User: The target is a C40 family peptidase from Enterobacterales, possibly a single domain of it.

Target sequence: MSKFYSKWKGVKYKWGGTSMAGIDCSAFTREAFKKLHISLPRTTTEQIKHGTEVQKSNLKIGDLVFFKTTPQQRHVGIYVGNGKFMHASSSKGVTISSLDNPYWVEHYELSKRITS

Starting nanobody, numbered sequentially along the chain: QVQLQESGGGLVQAGGSLRLSCAASGGTSSLIAMAWFRQAPGKAREFAAGILNVFDVGDYEDSVKGRFTISRDNAKNTMYLQMNSLKPEDTAVYYCAAARRYRGGLLWRPGAQDYWGKGTQVTVSS

Here is the predicted structure of the unmutated complex.
Amino acid sequence: MSKFYSKWKGVKYKWGGTSMAGIDCSAFTREAFKKLHISLPRTTTEQIKHGTEVQKSNLKIGDLVFFKTTPQQRHVGIYVGNGKFMHASSSKGVTISSLDNPYWVEHYELSKRITS
Amino acid sequence: QVQLQESGGGLVQAGGSLRLSCAASGGTSSLIAMAWFRQAPGKAREFAAGILNVFDVGDYEDSVKGRFTISRDNAKNTMYLQMNSLKPEDTAVYYCAAARRYRGGLLWRPGAQDYWGKGTQVTVSS
């Protein structure tokens, strides 16, 4: 289990949250990318504009995966290999979920590869 | 300033195992990734396995998947490569490398590495 994930695992979801007291999905990706020395924008709407689109079949560790959870809401996580992504889940807090789970398959939007 | 010191290489029979270590020292807080590359006689230096600090999850070249396991001990600033089921074609000088910049899928190219160790020889006899 990674030290980063172990620190954040189970931190509850909080819309607009940016800390261990509660964090949302795009703030969580920002925290992870700080460890890579990359500054991501605050919102999913801005994050989805960064990097190069990659096909789901070509995902590599560190790629951002985006979902449309409602017509008005976008969700983001980070691919961590083996069909899994790390994210702040609204129902479970910071967790690892499967891209093959029917819910995440149904809501999948696109993926982005961030470089420098 | 960052220095990488490999150890654990040697001569082993096919089917055997070795564990390589790479101790990192100096300004290691800037490192975002570490990796093992290998160079067989007469060939280019090639990626074998790598690890990102944030995920602590290994990425592997196809020919070593399932046989090699990369890991890191953050308290000791040491990366390990457990090599099992070794084959004669695994014979190479193994280099520890480290990077300060994330490059997505291009991270595991030799040109993306900022620091290199001096290498340790692994020889697998048939």

Every structure and effect discussed here comes from computational prediction, and none is confirmed by experiment.

What does p.Asp56Lys do in CDR2?

Expert: It ranks lower than the starting design, our first reference. Asp56 rests against the target's Ser2, whereas the lysine mutant cannot be placed reliably on the target. A longer, positively charged side chain may suit this spot poorly.

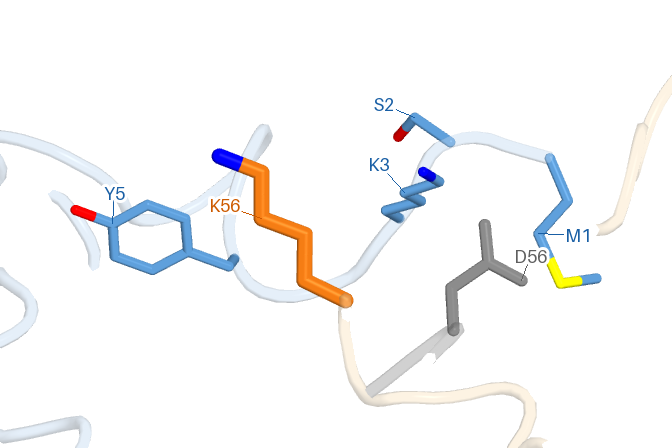
The p.Asp56Lys site near target Met1, Ser2, Lys3 and Tyr5, with the old side chain gray, the new one orange and target residues blue. These views use one predicted model apiece and draw its polar contacts as dashes; some don't hold up in repeat predictions, and the text doesn't count them.

User: And p.Ser30Val in CDR1?

Expert: It is predicted to be tolerated, with no real change, so the reference stays. Serine and valine both just graze the target's His37, which suggests a peripheral position.

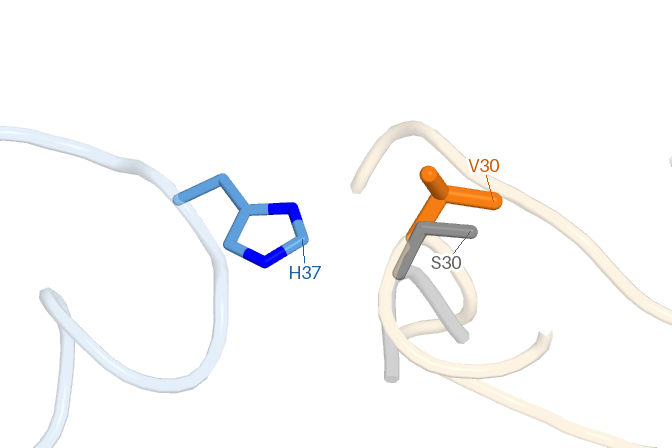
The p.Ser30Val substitution beside target His37.

User: What about p.Val57Asp + p.Gly105Tyr, in CDR2 and CDR3?

Expert: The pair is predicted to weaken binding greatly. In the reference, Val57 lies against the target's Ile61 and Gly105 skims its Lys60 and Arg113. The mutant has no dependable pose. A charge beside isoleucine or a bulky ring replacing glycine could each be responsible.

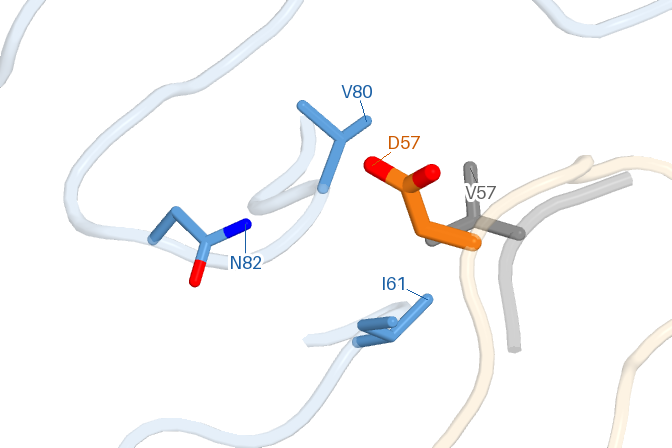
The p.Val57Asp substitution with target Ile61, Val80 and Asn82.

User: How does p.Gly58Asp fare in CDR2?

Expert: It ranks about level with the reference and is not kept. Aspartate, like glycine, only brushes the target's Ile61. Binder Asn53 and Arg72 gain contact with target Met1, without evident benefit.

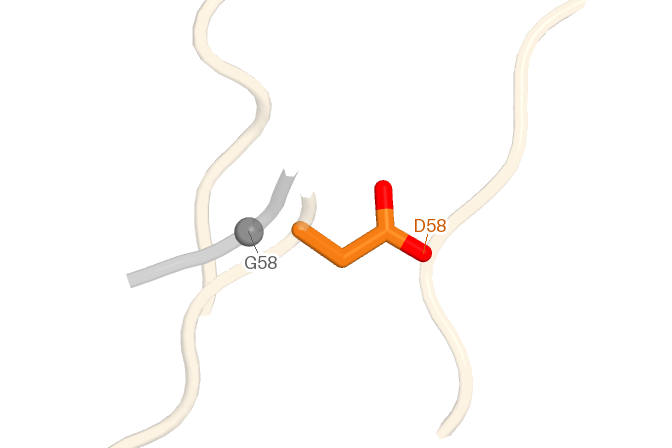
The p.Gly58Asp substitution, with no target residue near enough to draw.

User: What happens with p.Phe55Ser + p.Arg101Ser, in CDR2 and CDR3?

Expert: This mutant is a much poorer predicted binder, with no trustworthy pose. Phe55 nestles among the target's Ile61, Gly62, Ile78, Val80 and Met86 and makes a backbone hydrogen bond to Ser2, while Arg101 hardly reaches target Ser116. Small, polar serine cannot fill that hydrophobic patch, so losing the ring is the likelier cause, though it is not tested alone.

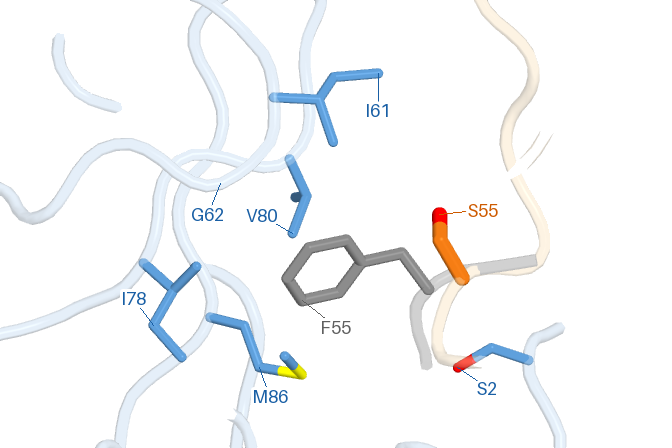
The p.Phe55Ser substitution, laid onto the reference pose, with target Ser2, Ile61, Gly62, Ile78, Val80 and Met86.

User: And p.Tyr102Leu + p.Gly104Ser, both in CDR3?

Expert: Together they rank lower, and the mutant's placement is uncertain. Tyr102 sits against the target's Phe33, Leu36 and Ile38, with a main-chain hydrogen bond to Ser116. Gly104 passes lightly over target Arg113, Ile114 and Thr115. Leucine may cover less surface than the ring, or serine may crowd the loop.

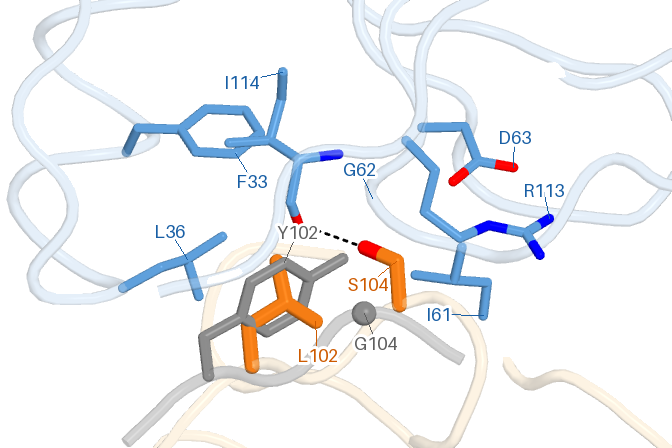
The p.Tyr102Leu + p.Gly104Ser pair with target Phe33, Leu36, Ile61, Gly62, Asp63, Arg113 and Ile114.

User: What does p.Arg103Gln do in CDR3?

Expert: The ranking is essentially unchanged, as is the reference. Both side chains have only marginal contact with the target's Thr115, so the positive charge seems dispensable here. Binder Ile32 loses contact with target Leu36 at no apparent cost.

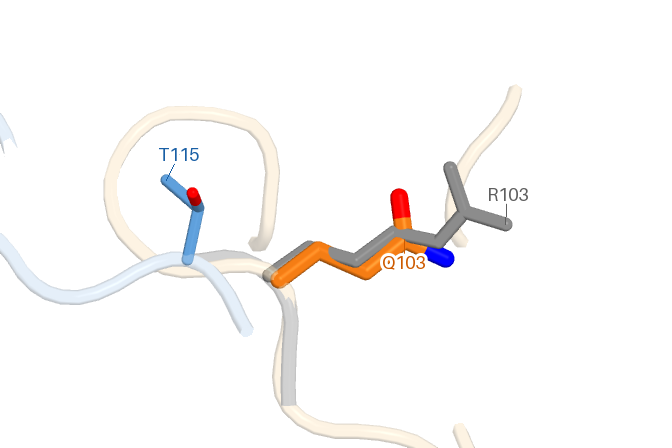
The p.Arg103Gln substitution beside target Thr115.

User: How about p.Val54Gly in CDR2?

Expert: It is predicted to be severely damaging. Valine fits against the target's Phe4, Lys35 and Leu36, and without it no convincing pose emerges. Glycine probably leaves that largely nonpolar surface uncovered and may also loosen the loop.

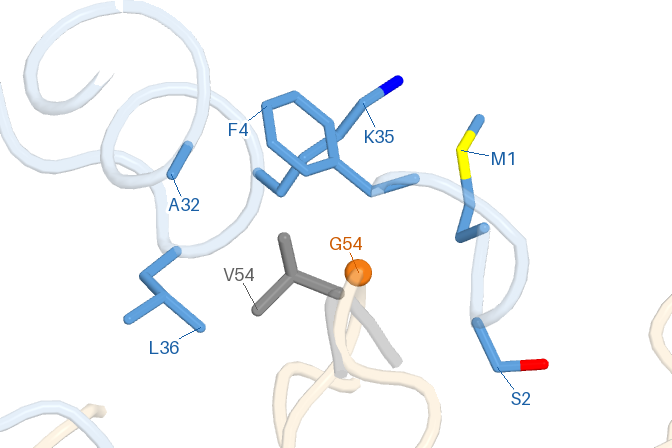
The p.Val54Gly substitution with target Met1, Ser2, Phe4, Ala32, Lys35 and Leu36.

User: What comes of p.Ile32Val + p.Gly105Asp, in CDR1 and CDR3?

Expert: The modelled interface improves greatly, and this mutant becomes the reference. Binder residue 32 gives up its contact with target Leu36 and only grazes Lys35 and His37. Asp105 settles against target Thr115, and binder Gly104 gains a main-chain hydrogen bond with target Ile114. Aspartate may also suit the positive charge of the target's nearby Lys60 and Arg113. Better seating of CDR3 is a plausible explanation, but neither substitution can be credited alone.

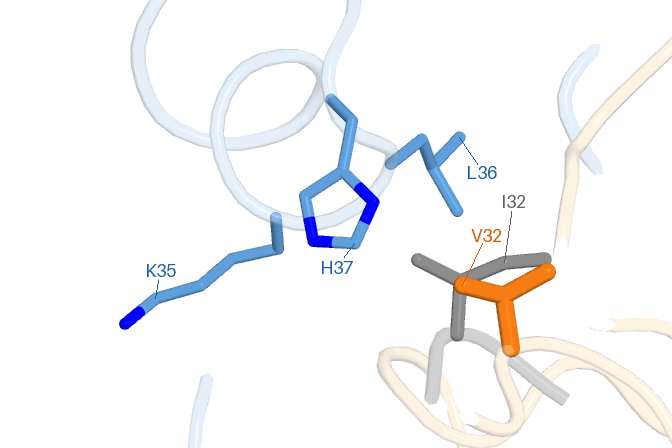
The p.Ile32Val substitution with target Lys35, Leu36 and His37.

User: What about p.Leu52Ile + p.Asp59Tyr in CDR2?

Expert: This mutant ranks below the new reference. Leu52 and Asp59 both lean on the target's Ile61, whereas Ile52 merely brushes Leu36 and Ile61, and Tyr59 skims Lys60. Binder Phe55 trades target Ala32 for Leu36, Ile61 and Gly62, while CDR3 loses the Gly104 hydrogen bond and the Asp105 contact. The CDR2 changes seem to shift the binder at CDR3's expense.

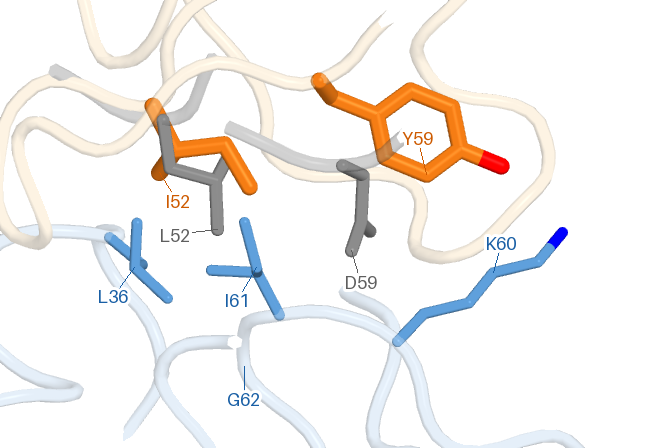
The p.Leu52Ile + p.Asp59Tyr pair with target Leu36, Lys60, Ile61 and Gly62.

User: And p.Arg103Leu + p.Gly104Glu in CDR3?

Expert: Predicted binding weakens sharply, and no reliable pose remains. Arg103 only skirts the target's Ile114 and Thr115, but Gly104 bonds to Ile114 backbone to backbone. A side chain at 104 might obstruct that close approach, although leucine could share the blame.

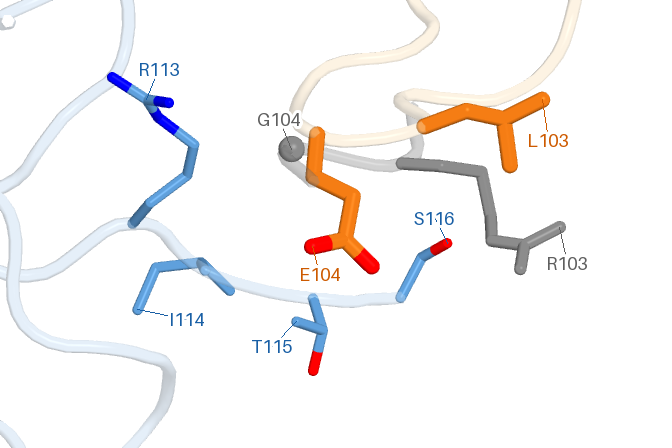
The p.Arg103Leu + p.Gly104Glu pair with target Arg113, Ile114, Thr115 and Ser116.

User: How does p.Val54Asn fare in CDR2?

Expert: It ranks far lower. Valine contacts the target's Phe4, Lys35 and Leu36, with a backbone hydrogen bond to Ser2. Asparagine bonds to the Phe4 main chain instead and retains only Lys35 for packing. Binder Phe55 gains target Phe4 but loses Ile78, and binder Val32 gains target His37. Taken with the glycine result, this suggests that position 54 needs hydrophobic bulk.

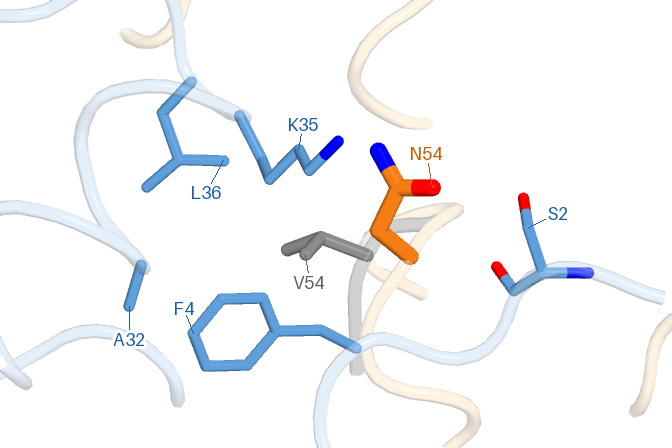
The p.Val54Asn substitution with target Ser2, Phe4, Ala32, Lys35 and Leu36.

User: What does p.Gly58Val do in CDR2?

Expert: The modelled interface deteriorates badly, leaving the pose unresolved. Gly58 scarcely meets the target's Ile61, so contacts do not explain this. Since aspartate is tolerated in the earlier reference, valine's branching close to the backbone may be what strains the loop.

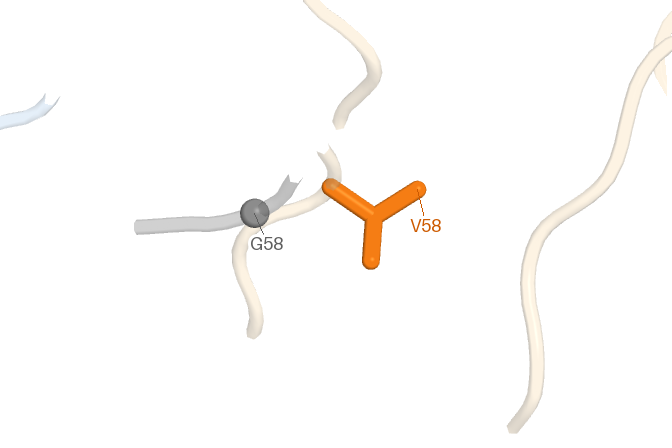
The p.Gly58Val substitution, with no target residue near enough to draw.

User: And p.Asn53Phe in CDR2?

Expert: It is a much better predicted binder and becomes the reference. Asn53 has no consistent target contact, and phenylalanine only grazes the target's Ser2. The gains lie elsewhere: binder Val32 meets target His37, Phe55 meets target Ile61, and Arg100 forms a backbone hydrogen bond to target His37. The ring may act indirectly, by steadying the loops.

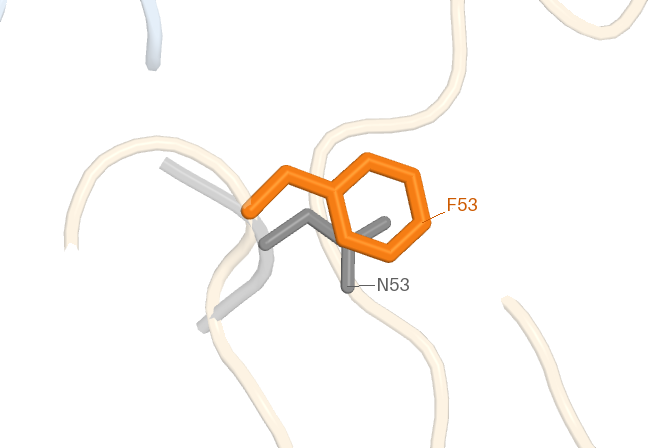
The p.Asn53Phe substitution, with no target residue near enough to draw.

User: What happens with p.Ser30Ala + p.Leu52Tyr, in CDR1 and CDR2?

Expert: The combination is predicted to be damaging. Ala30 brushes the target's His37 as serine does, and Tyr52 keeps leucine's contact with target Ile61. Binder Val54 gains target Ala32, and Phe55 gains Leu36 and Gly62. However, binder Tyr102 and Gly104 lose their hold on target Ile114, and Asp105 leaves Thr115. The larger residue at 52 may displace CDR3, though its effect is not isolated.

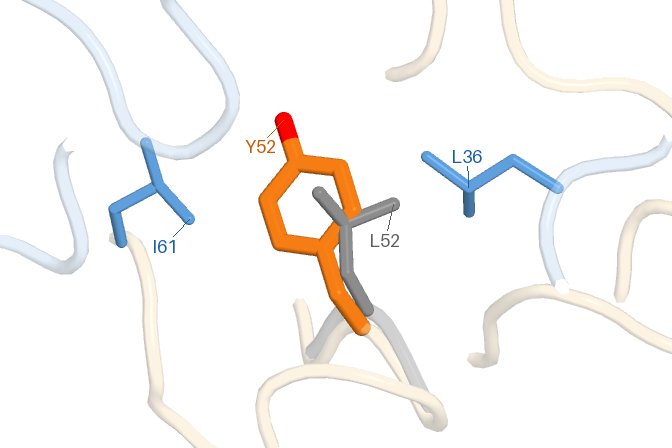
The p.Leu52Tyr substitution with target Leu36 and Ile61.

User: What about p.Phe55Leu + p.Val57Leu in CDR2?

Expert: This mutant ranks far below the reference. Leu55 keeps the target's Ile61 and Val80 but misses Ile78 and Met86, which phenylalanine reaches. Residue 57 moves from target Ile61 to Val80. Binder Leu52 and Val54 gain target Leu36 and Ala32, respectively, and Asp105 switches from target Thr115 to Arg113. Both substitutions preserve hydrophobicity, so size and shape appear to matter too.

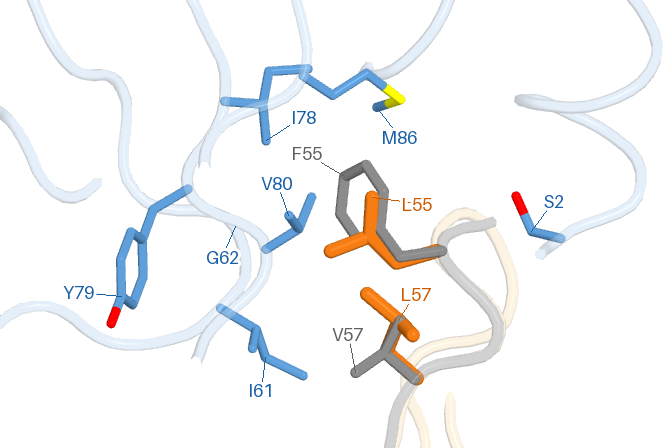
The p.Phe55Leu + p.Val57Leu pair with target Ser2, Ile61, Gly62, Ile78, Tyr79, Val80 and Met86.

User: How does p.Arg103Pro fare in CDR3?

Expert: It is predicted to weaken binding substantially. In this reference, Arg103 hydrogen-bonds to the backbone of the target's Thr115, which proline only grazes. Binder Tyr102 loses target Phe33, and Leu52 and Asp59 lose target Ile61, despite new contacts with target Leu36, Gly62 and Lys3. Given the earlier tolerance of glutamine, proline's rigid backbone and inability to donate a hydrogen bond probably matter more than the lost charge.

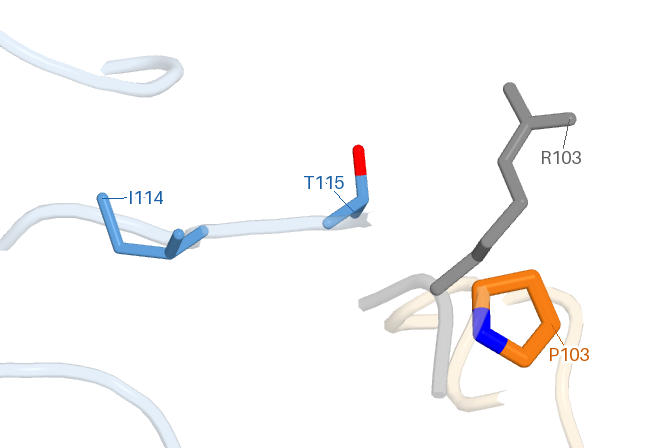
The p.Arg103Pro substitution with target Ile114 and Thr115.

User: Which design is best overall?

Expert: The one carrying p.Ile32Val + p.Asn53Phe + p.Gly105Asp ranks far above the start, with a confidently predicted interface.

Final sequence: QVQLQESGGGLVQAGGSLRLSCAASGGTSSLVAMAWFRQAPGKAREFAAGILFVFDVGDYEDSVKGRFTISRDNAKNTMYLQMNSLKPEDTAVYYCAAARRYRGDLLWRPGAQDYWGKGTQVTVSS

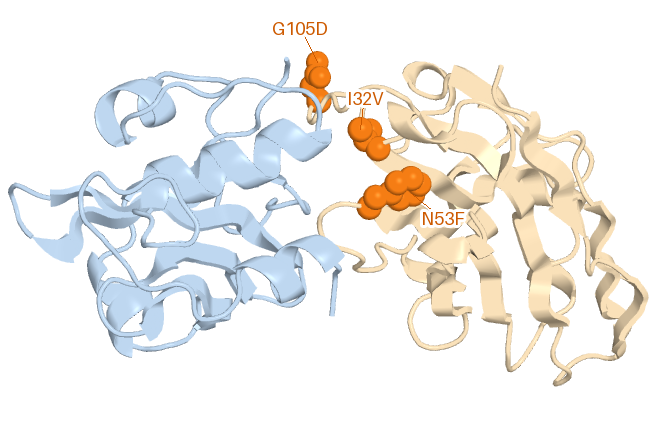
The whole final complex, with the target pale blue, the binder pale orange and side chains that differ from the start as orange spheres.

User: What does this target want from a binder?

Expert: The predictions favor a closely fitted hydrophobic CDR2. Binder position 54 suits valine, against the target's Phe4, Lys35 and Leu36. Position 55 suits an aromatic ring spanning the target's Ile61, Ile78, Val80 and Met86, while binder Leu52, Val57 and Asp59 gather around Ile61. Phenylalanine is favored at 53 despite little direct contact, and aspartate over lysine at 56.

In CDR3, they favor Tyr102 against the target's Phe33, Leu36, Ile38 and Ile114, followed by a hydrogen-bond donor at 103, glycine at 104 and aspartate at 105 along target Ile114 and Thr115. Asp105 is supported only together with binder Val32, which ends up against target Leu36 and His37.

The predictions argue against glycine or asparagine at 54, valine at 58 and proline at 103. Paired substitutions also caution against shrinking Phe55 or Tyr102, adding a side chain at 104, or gaining CDR2 contacts at the cost of CDR3's hold on the target.